The target is a bacterial protein containing a MAE-28990/MAE-18760-like HEPN domain, and the binder is a nanobody.

The target sequence, which may cover just one domain: MEELKRLEELTEMDEKHRLVGAICGAVPSLERMHDVLSKERLNGQVPEVIRNQFNVARNMALYTYYFYALAPEVNLKTYTLIEHALKLKTKPEKHMMLARLLRAALRNGWISDAGFRHIDNPSQDNEWCKAMLKSIPELRNSQAHGSSMLIGDCIDHISICADFINQLFPDDKSGQ

The starting nanobody: EVQLVESGGGLVQAGGSLRLSCVASGIFLVFQILAWYRQPPGNERDWVATIRSRDTYYADSVKGRFTVSRDNAKNTLYLQMNSLEPEDTATYYCWDFFRNIWGQGTLVTVSS

Structure prediction before any mutation:
Amino acid sequence: MEELKRLEELTEMDEKHRLVGAICGAVPSLERMHDVLSKERLNGQVPEVIRNQFNVARNMALYTYYFYALAPEVNLKTYTLIEHALKLKTKPEKHMMLARLLRAALRNGWISDAGFRHIDNPSQDNEWCKAMLKSIPELRNSQAHGSSMLIGDCIDHISICADFINQLFPDDKSGQ
Amino acid sequence: EVQLVESGGGLVQAGGSLRLSCVASGIFLVFQILAWYRQPPGNERDWVATIRSRDTYYADSVKGRFTVSRDNAKNTLYLQMNSLEPEDTATYYCWDFFRNIWGQGTLVTVSS
Repeated sequence: MEELKRLEELTEMDEKHRLVGAICGAVPSLERMHDVLSKERLNGQVPEVIRNQFNVARNMALYTYYFYALAPEVNLKTYTLIEHALKLKTKPEKHMMLARLLRAALRNGWISDAGFRHIDNPSQDNEWCKAMLKSIPELRNSQAHGSSMLIGDCIDHISICADFINQLFPDDKSGQ
Repeated sequence: EVQLVESGGGLVQAGGSLRLSCVASGIFLVFQILAWYRQPPGNERDWVATIRSRDTYYADSVKGRFTVSRDNAKNTLYLQMNSLEPEDTATYYCWDFFRNIWGQGTLVTVSS
């Protein structure tokens, strides 16, 4: 059960990280988190509203060190950012569901397995992107559930979000 | 349905190497905290290694000898075990923290 943190607790590591560490041996380092997040950047061609919201997501991710229960909110924000970026890219006349926007991005060749840093050997058939299309709407719904259960790390969500959005708005200075 | 399936266990001589695999279905491993545990014969299950985002963590007894890694395209978790010792003999399990799901295990026997 989450309580409002006391004033003196605001700058201390959230104790839930110690619970996670006791279960799986993984206690975060604030310096490591900051280093990793500082390297997650969007292209200058990405609309300013998306770039600003991505920076909010990076800051939220860093603050999960102090407030563990913020991690699902970071994950949800990355899905919302992808959806918003897709809408800005596609400029649809009417509302489109996230799943349809994702299919359009793949069909138009805006995203591919090769554009994601977490994919070491990208498939010519974009197998990971196809699986992602099926799963992201379900993952968004799952992350929106209120739960007292321990949640996974949000940093990979930030990284994949950046890779997705940067593919939609590549830095192309030639105009070719 | 989420499943984790380990493979790659076997008999190896001391000083040898072995690579274990854990193939996942029904989830994307990139979003998970994943761990290897081992259960020596007649003993409790012990933590071996964890991958959380881009960070890896190891039990003191395996540091420098074991490496955990993930191939996100193949949705597969690996444990590279080098400089194996007889005390590494155990059934090795992969574990997904978020879903609290275990694989069936793969037996590693290190002969002296």

The site combines helical stretches around target residues 16–23, 127–139 and 156–160 with loops near 24, 118 and 151. Numbering runs sequentially along each chain, without an antibody scheme. All structures and outcomes here are a model's predictions, plausible but untested by experiment.

Each trial is compared with the reference, the best design so far. At first that is the starting nanobody, which the model cannot place reliably on the target.

## Trial 1: positions 52 and 53

The binder's CDR2 takes R to E at position 52 and S to D at position 53, and computed binding goes down. The loop becomes more negative, but neither version has a dependable pose, so contacts cannot explain the loss.

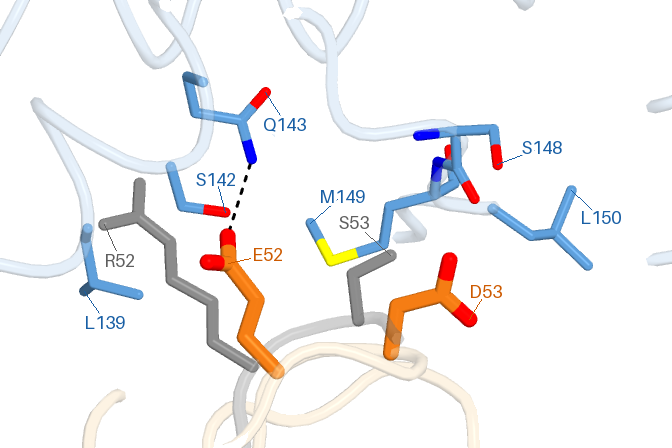
R to E at position 52 and S to D at position 53 near target L139, Q143 and M149, with the old binder overlaid on the new pose; in close-ups, old side chains are gray, new ones orange and target residues blue. Only one of the repeated predictions is pictured each time, with dashes for its possible hydrogen bonds; the text counts only contacts that most of the models share.

## Trial 2: positions 52 and 98

R to I at position 52, with F to Y at position 98 in CDR3, leaves predicted binding about the same. Removing a charge and adding a hydroxyl does not settle the nanobody's placement, and the reference stays.

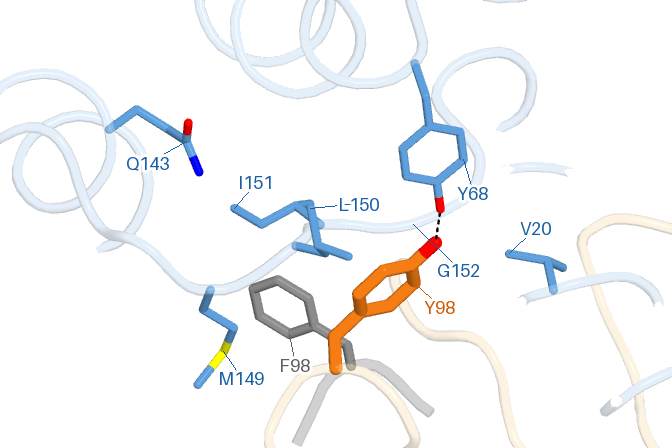
F to Y at position 98, with target Y68, L150 and I151.

## Trial 3: position 52

On its own, R to P at position 52 is predicted to destabilize the complex. Proline removes the charge and constrains the backbone, though without a reliable pose neither effect can be singled out.

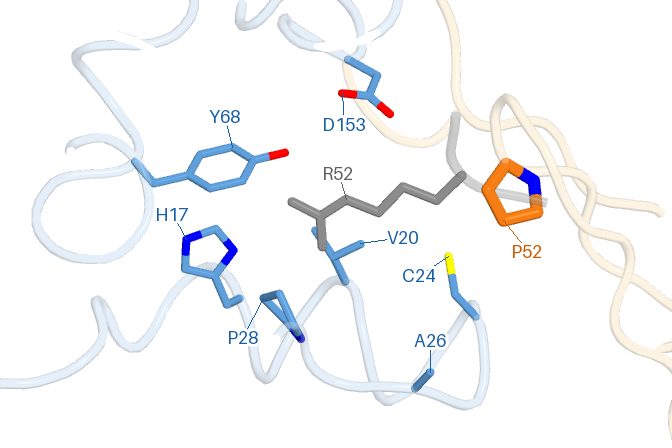
R to P at position 52, with target V20, C24 and D153.

## Trial 4: positions 28, 31, 57 and 97

This trial combines F to Y at positions 28, 31 and 97 with Y to F at position 57. The set is computed to be unfavorable. Every ring is kept and only hydroxyls come or go, leaving the pose unresolved.

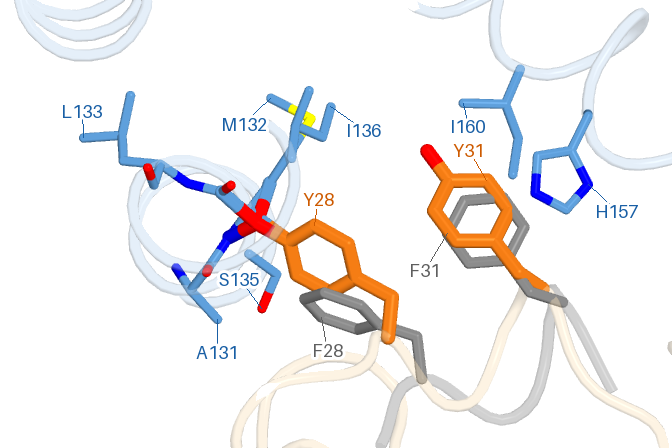
F to Y at positions 28 and 31, with target M132, I136 and H157.

## Trial 5: positions 52, 53, 57 and 98

With R to G at position 52, S to D at position 53, Y to F at position 57 and F to W at position 98, the modelled interaction gets weaker. CDR2 again turns more negative and CDR3 gains bulk, but there are no trustworthy contacts to interpret.

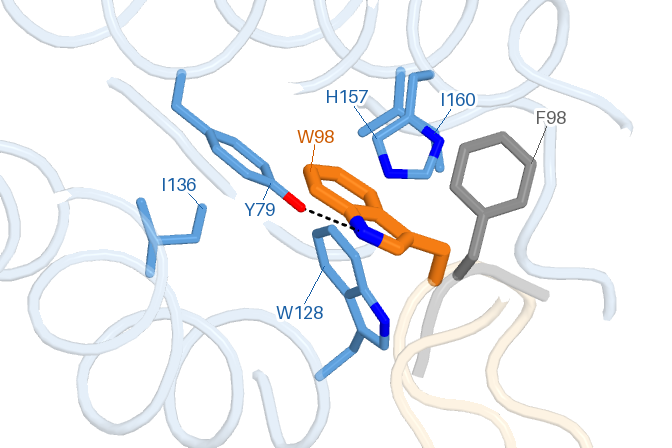
F to W at position 98 near target Y79, W128 and I136, with the old binder overlaid on the new pose.

## Trial 6: positions 53 and 98

Pairing S to N at position 53 with F to L at position 98 is expected to hurt. Position 53 stays polar and position 98 stays hydrophobic, and placement remains too uncertain to suggest a cause.

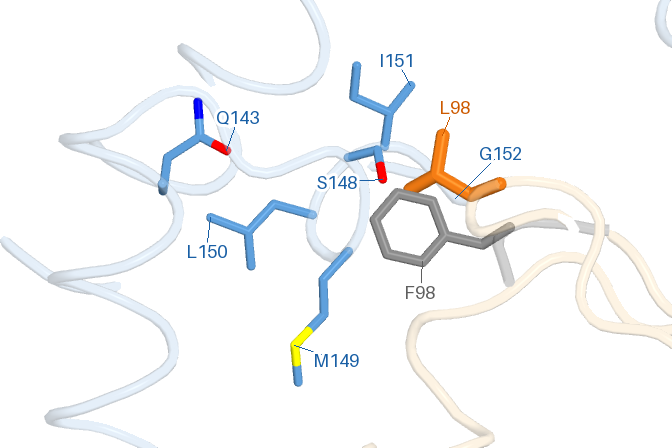
F to L at position 98, with target M149, L150 and I151.

## Trial 7: positions 50 and 54

T to E at position 50 and R to G at position 54 lower computed binding. Both shift CDR2 toward negative charge, again without a credible pose. The starting nanobody is still the reference.

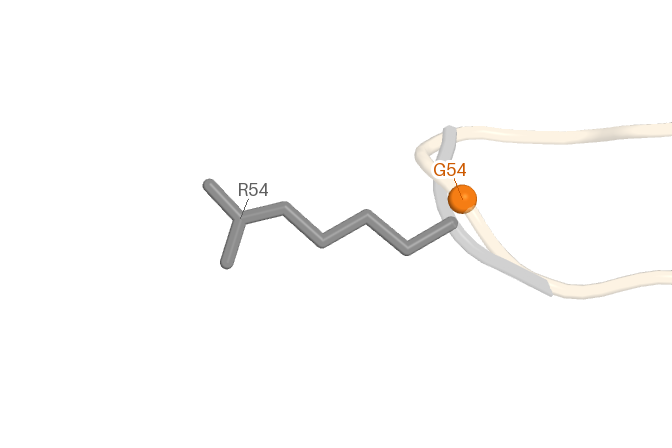
R to G at position 54, with the old binder overlaid on the new pose and no target residue close enough to draw.

## Trial 8: positions 28, 50, 57 and 97

Here the replacements are F to Y at position 28, T to E at position 50, Y to R at position 57 and F to V at position 97. Together they are predicted to destabilize the complex. Charges arrive and rings depart, but no firm pose shows which matters.

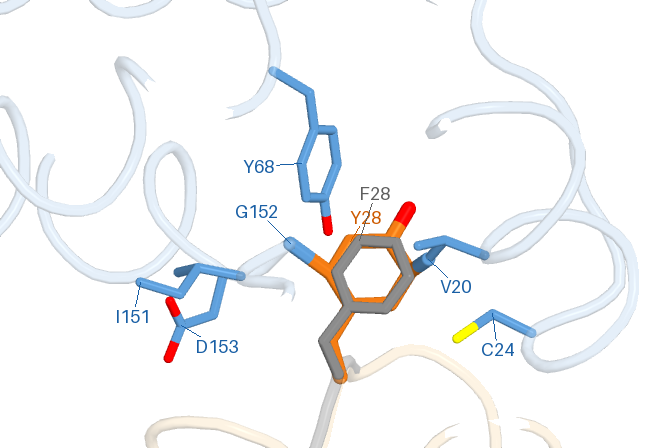
F to Y at position 28 near target V20, Y68 and I151, with the old binder overlaid on the new pose.

## Trial 9: position 28

F to L at position 28, in CDR1, makes the modelled interaction much stronger. The nanobody now has a well-defined pose, with its L28 nestled against target A131, M132 and S135. Leucine is hydrophobic like phenylalanine but smaller and more adaptable, so it probably fits this helical surface where a rigid ring does not. This design becomes the reference.

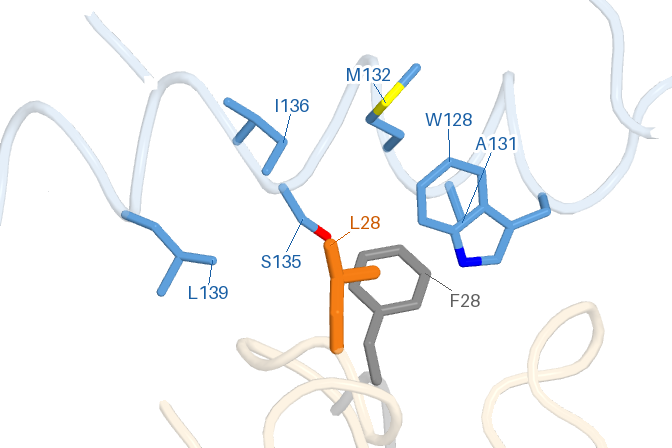
F to L at position 28, with target A131, M132 and S135.

## Trial 10: positions 28 and 57

L to D at position 28, with Y to R at position 57, is computed to be strongly unfavorable. In the reference, L28 lies on the target helix and binder Y57 rests on target C24. The variant has no reliable pose. Putting charges at these packing sites is a plausible cause, though their shares cannot be separated.

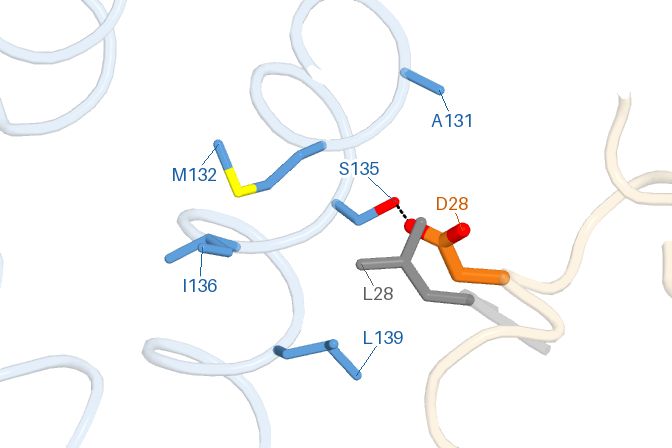
L to D at position 28, with target A131, M132 and I136.

## Trial 11: positions 31 and 50

F to P at position 31 and T to R at position 50 are expected to hurt. The binder's F31 lies against target D156, H157 and I160, whereas proline meets H118 instead. Binder T50 only grazes target I23, while arginine reaches C24 and hydrogen-bonds to its backbone.

The pose shifts. The backbone of binder L28 and L29 gains hydrogen bonds to target W128, but L28 leaves A131 and S135. The new bonds apparently do not repay the lost packing, and the reference stands.

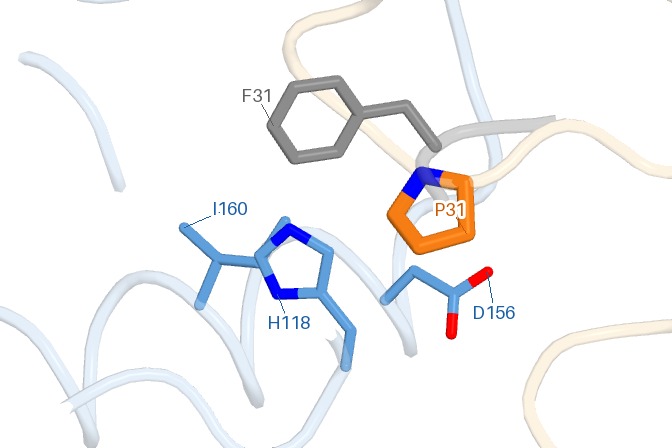
F to P at position 31 near target H118, D156 and I160, with the old binder overlaid on the new pose.

## Trial 12: position 28

Computed binding falls sharply with L to T at position 28. Leucine's packing on target A131, M132 and S135 gives way to an uncertain pose. Threonine is shorter, more polar and branched next to the backbone, any of which could spoil the fit.

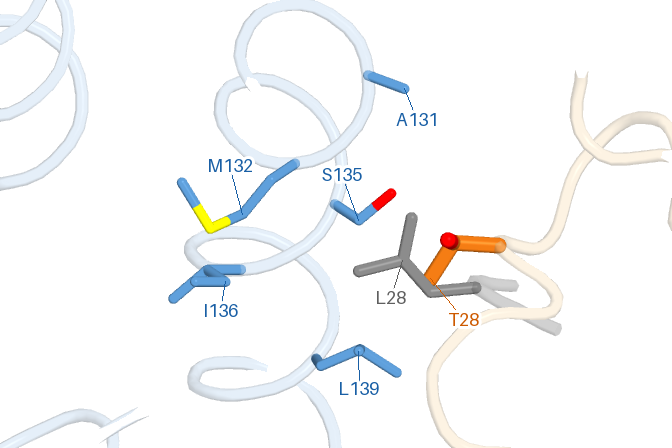
L to T at position 28, with target A131, M132 and S135.

## Trial 13: positions 29, 30, 98 and 99

The binder takes L to F at position 29, V to G at position 30, F to N at position 98 and R to N at position 99. The modelled interaction gets weaker.

Binder V30 sits against target H118 and I160, which glycine only skims, and that lost packing may be the cost. N98 keeps phenylalanine's contact with target I151 and G152, while position 99 stays marginal. New hydrogen bonds, from the backbone of binder F29 to target W128 and from binder W47 to the backbone of target I23, do not rescue the set.

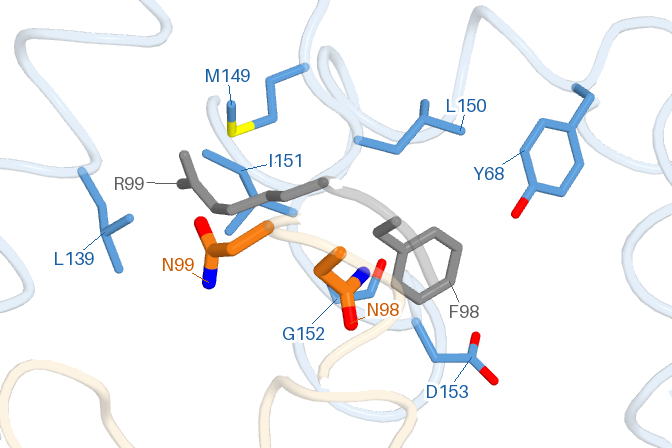
F to N at position 98 and R to N at position 99, with target M149, I151 and G152.

## Trial 14: position 28

L to V at position 28 is predicted to destabilize the complex severely. The model again cannot place the binder, so leucine's contacts with the target helix have no dependable counterpart. Valine is nonpolar, which suggests that hydrophobicity alone is insufficient. Like threonine, it branches early and probably lacks the necessary reach.

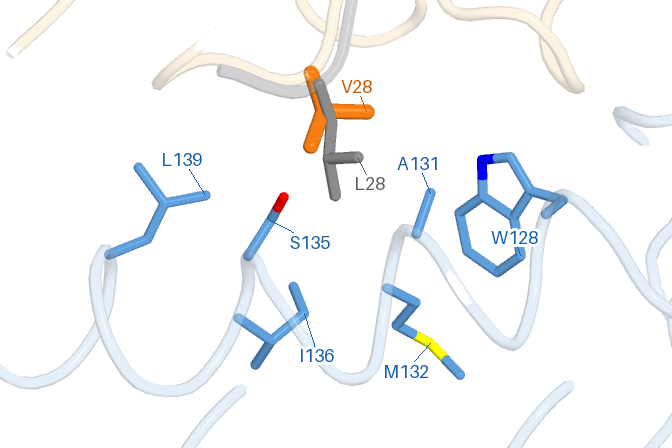
L to V at position 28 near target A131, M132 and I136, with the variant overlaid on the earlier design's pose.

## Trial 15: positions 31 and 98

F to Y at position 31 together with F to N at position 98 is expected to help. Binder Y31 retains the ring's contacts with target D156, H157 and I160 and adds L139. Position 98 trades packing on target I151 and G152 for a backbone-to-backbone hydrogen bond with L150. Binder I33 also meets target D153, and binder Y57 meets A26.

Each replacement has appeared in an unfavorable set, so context seems to matter, and neither earns the credit alone. Both carry forward into the new reference.

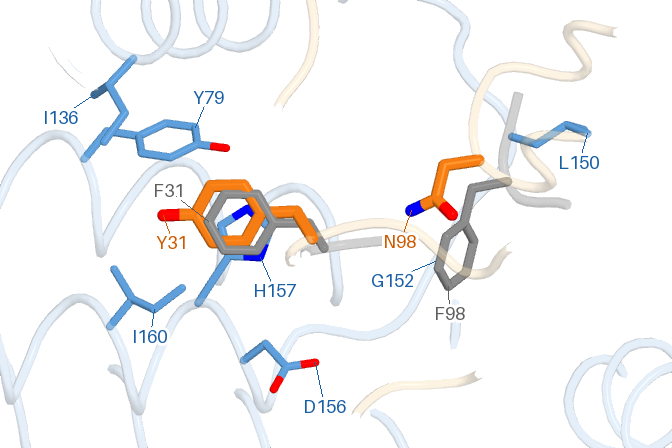
F to Y at position 31 and F to N at position 98, with target L150, D156, H157 and I160.

## Trial 16: positions 26, 27, 32 and 99

G to W at position 26, I to E at position 27, Q to Y at position 32 and R to G at position 99 raise computed binding greatly.

The CDR1 positions, previously without steady contacts, now engage. Binder W26 lies on target L150, and Y32 covers L150, I151 and G152, setting aromatic rings against a nonpolar loop. Binder E27 forms a salt bridge with target K134 and a hydrogen bond with S135. G99 gives up most of arginine's contact with target M149.

As the pose shifts, binder L28 and Y31 both reach target I136, while Y31 leaves L139 and V30 leaves I160. Wider CDR1 coverage probably explains the gain, although no replacement is isolated. All four are kept.

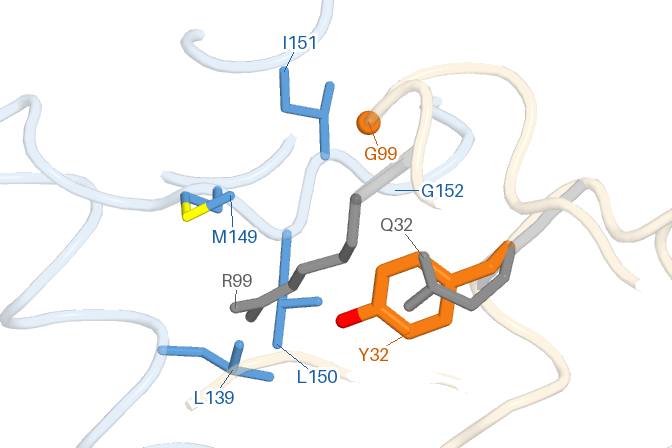
Q to Y at position 32 and R to G at position 99, with target M149, L150, I151 and G152.

## The resulting design

The design from trial 16 is the best overall, with a confidently modelled interface and much stronger predicted binding than the start.

Its sequence: EVQLVESGGGLVQAGGSLRLSCVASWELLVYYILAWYRQPPGNERDWVATIRSRDTYYADSVKGRFTVSRDNAKNTLYLQMNSLEPEDTATYYCWDFNGNIWGQGTLVTVSS

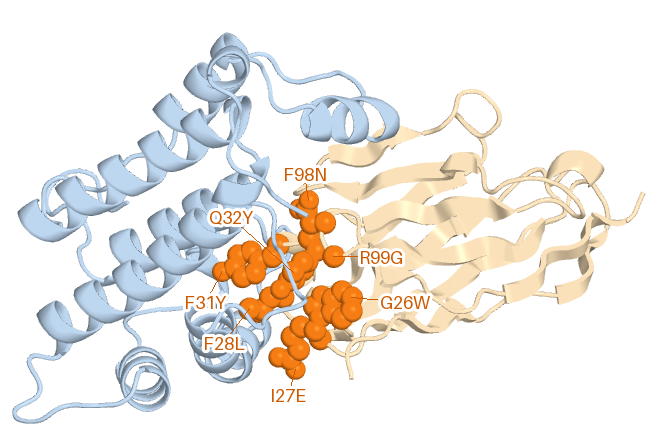
The whole final complex, with the target pale blue, the binder pale orange and side chains that differ from the start shown as orange spheres.

## What this target wants

The predictions most clearly favor leucine at binder position 28, against target W128, A131, M132, S135 and I136. Phenylalanine, threonine and valine each do far worse there in the model. Around it, the favored CDR1 has an aromatic at 31 on target I136, H157 and I160, aromatics at 26 and 32 by L150, an acid at 27 facing K134, and valine at 30 against H118 and W128. These preferences rest on combined replacements and are less certain.

In the modelled CDR2, binder R52 and R54 form salt bridges with target D153 and D120, while S53 hydrogen-bonds to D156. Binder W47, T50 and F97 gather around target I23, Y57 rests on C24, and the small, polar N98 hydrogen-bonds to Y68.

The predictions argue against a short or aromatic side chain at 28. More tentatively, they disfavor a charge there, glycine at 30, proline at 31 or 52, and a more negative CDR2 facing the target's aspartates.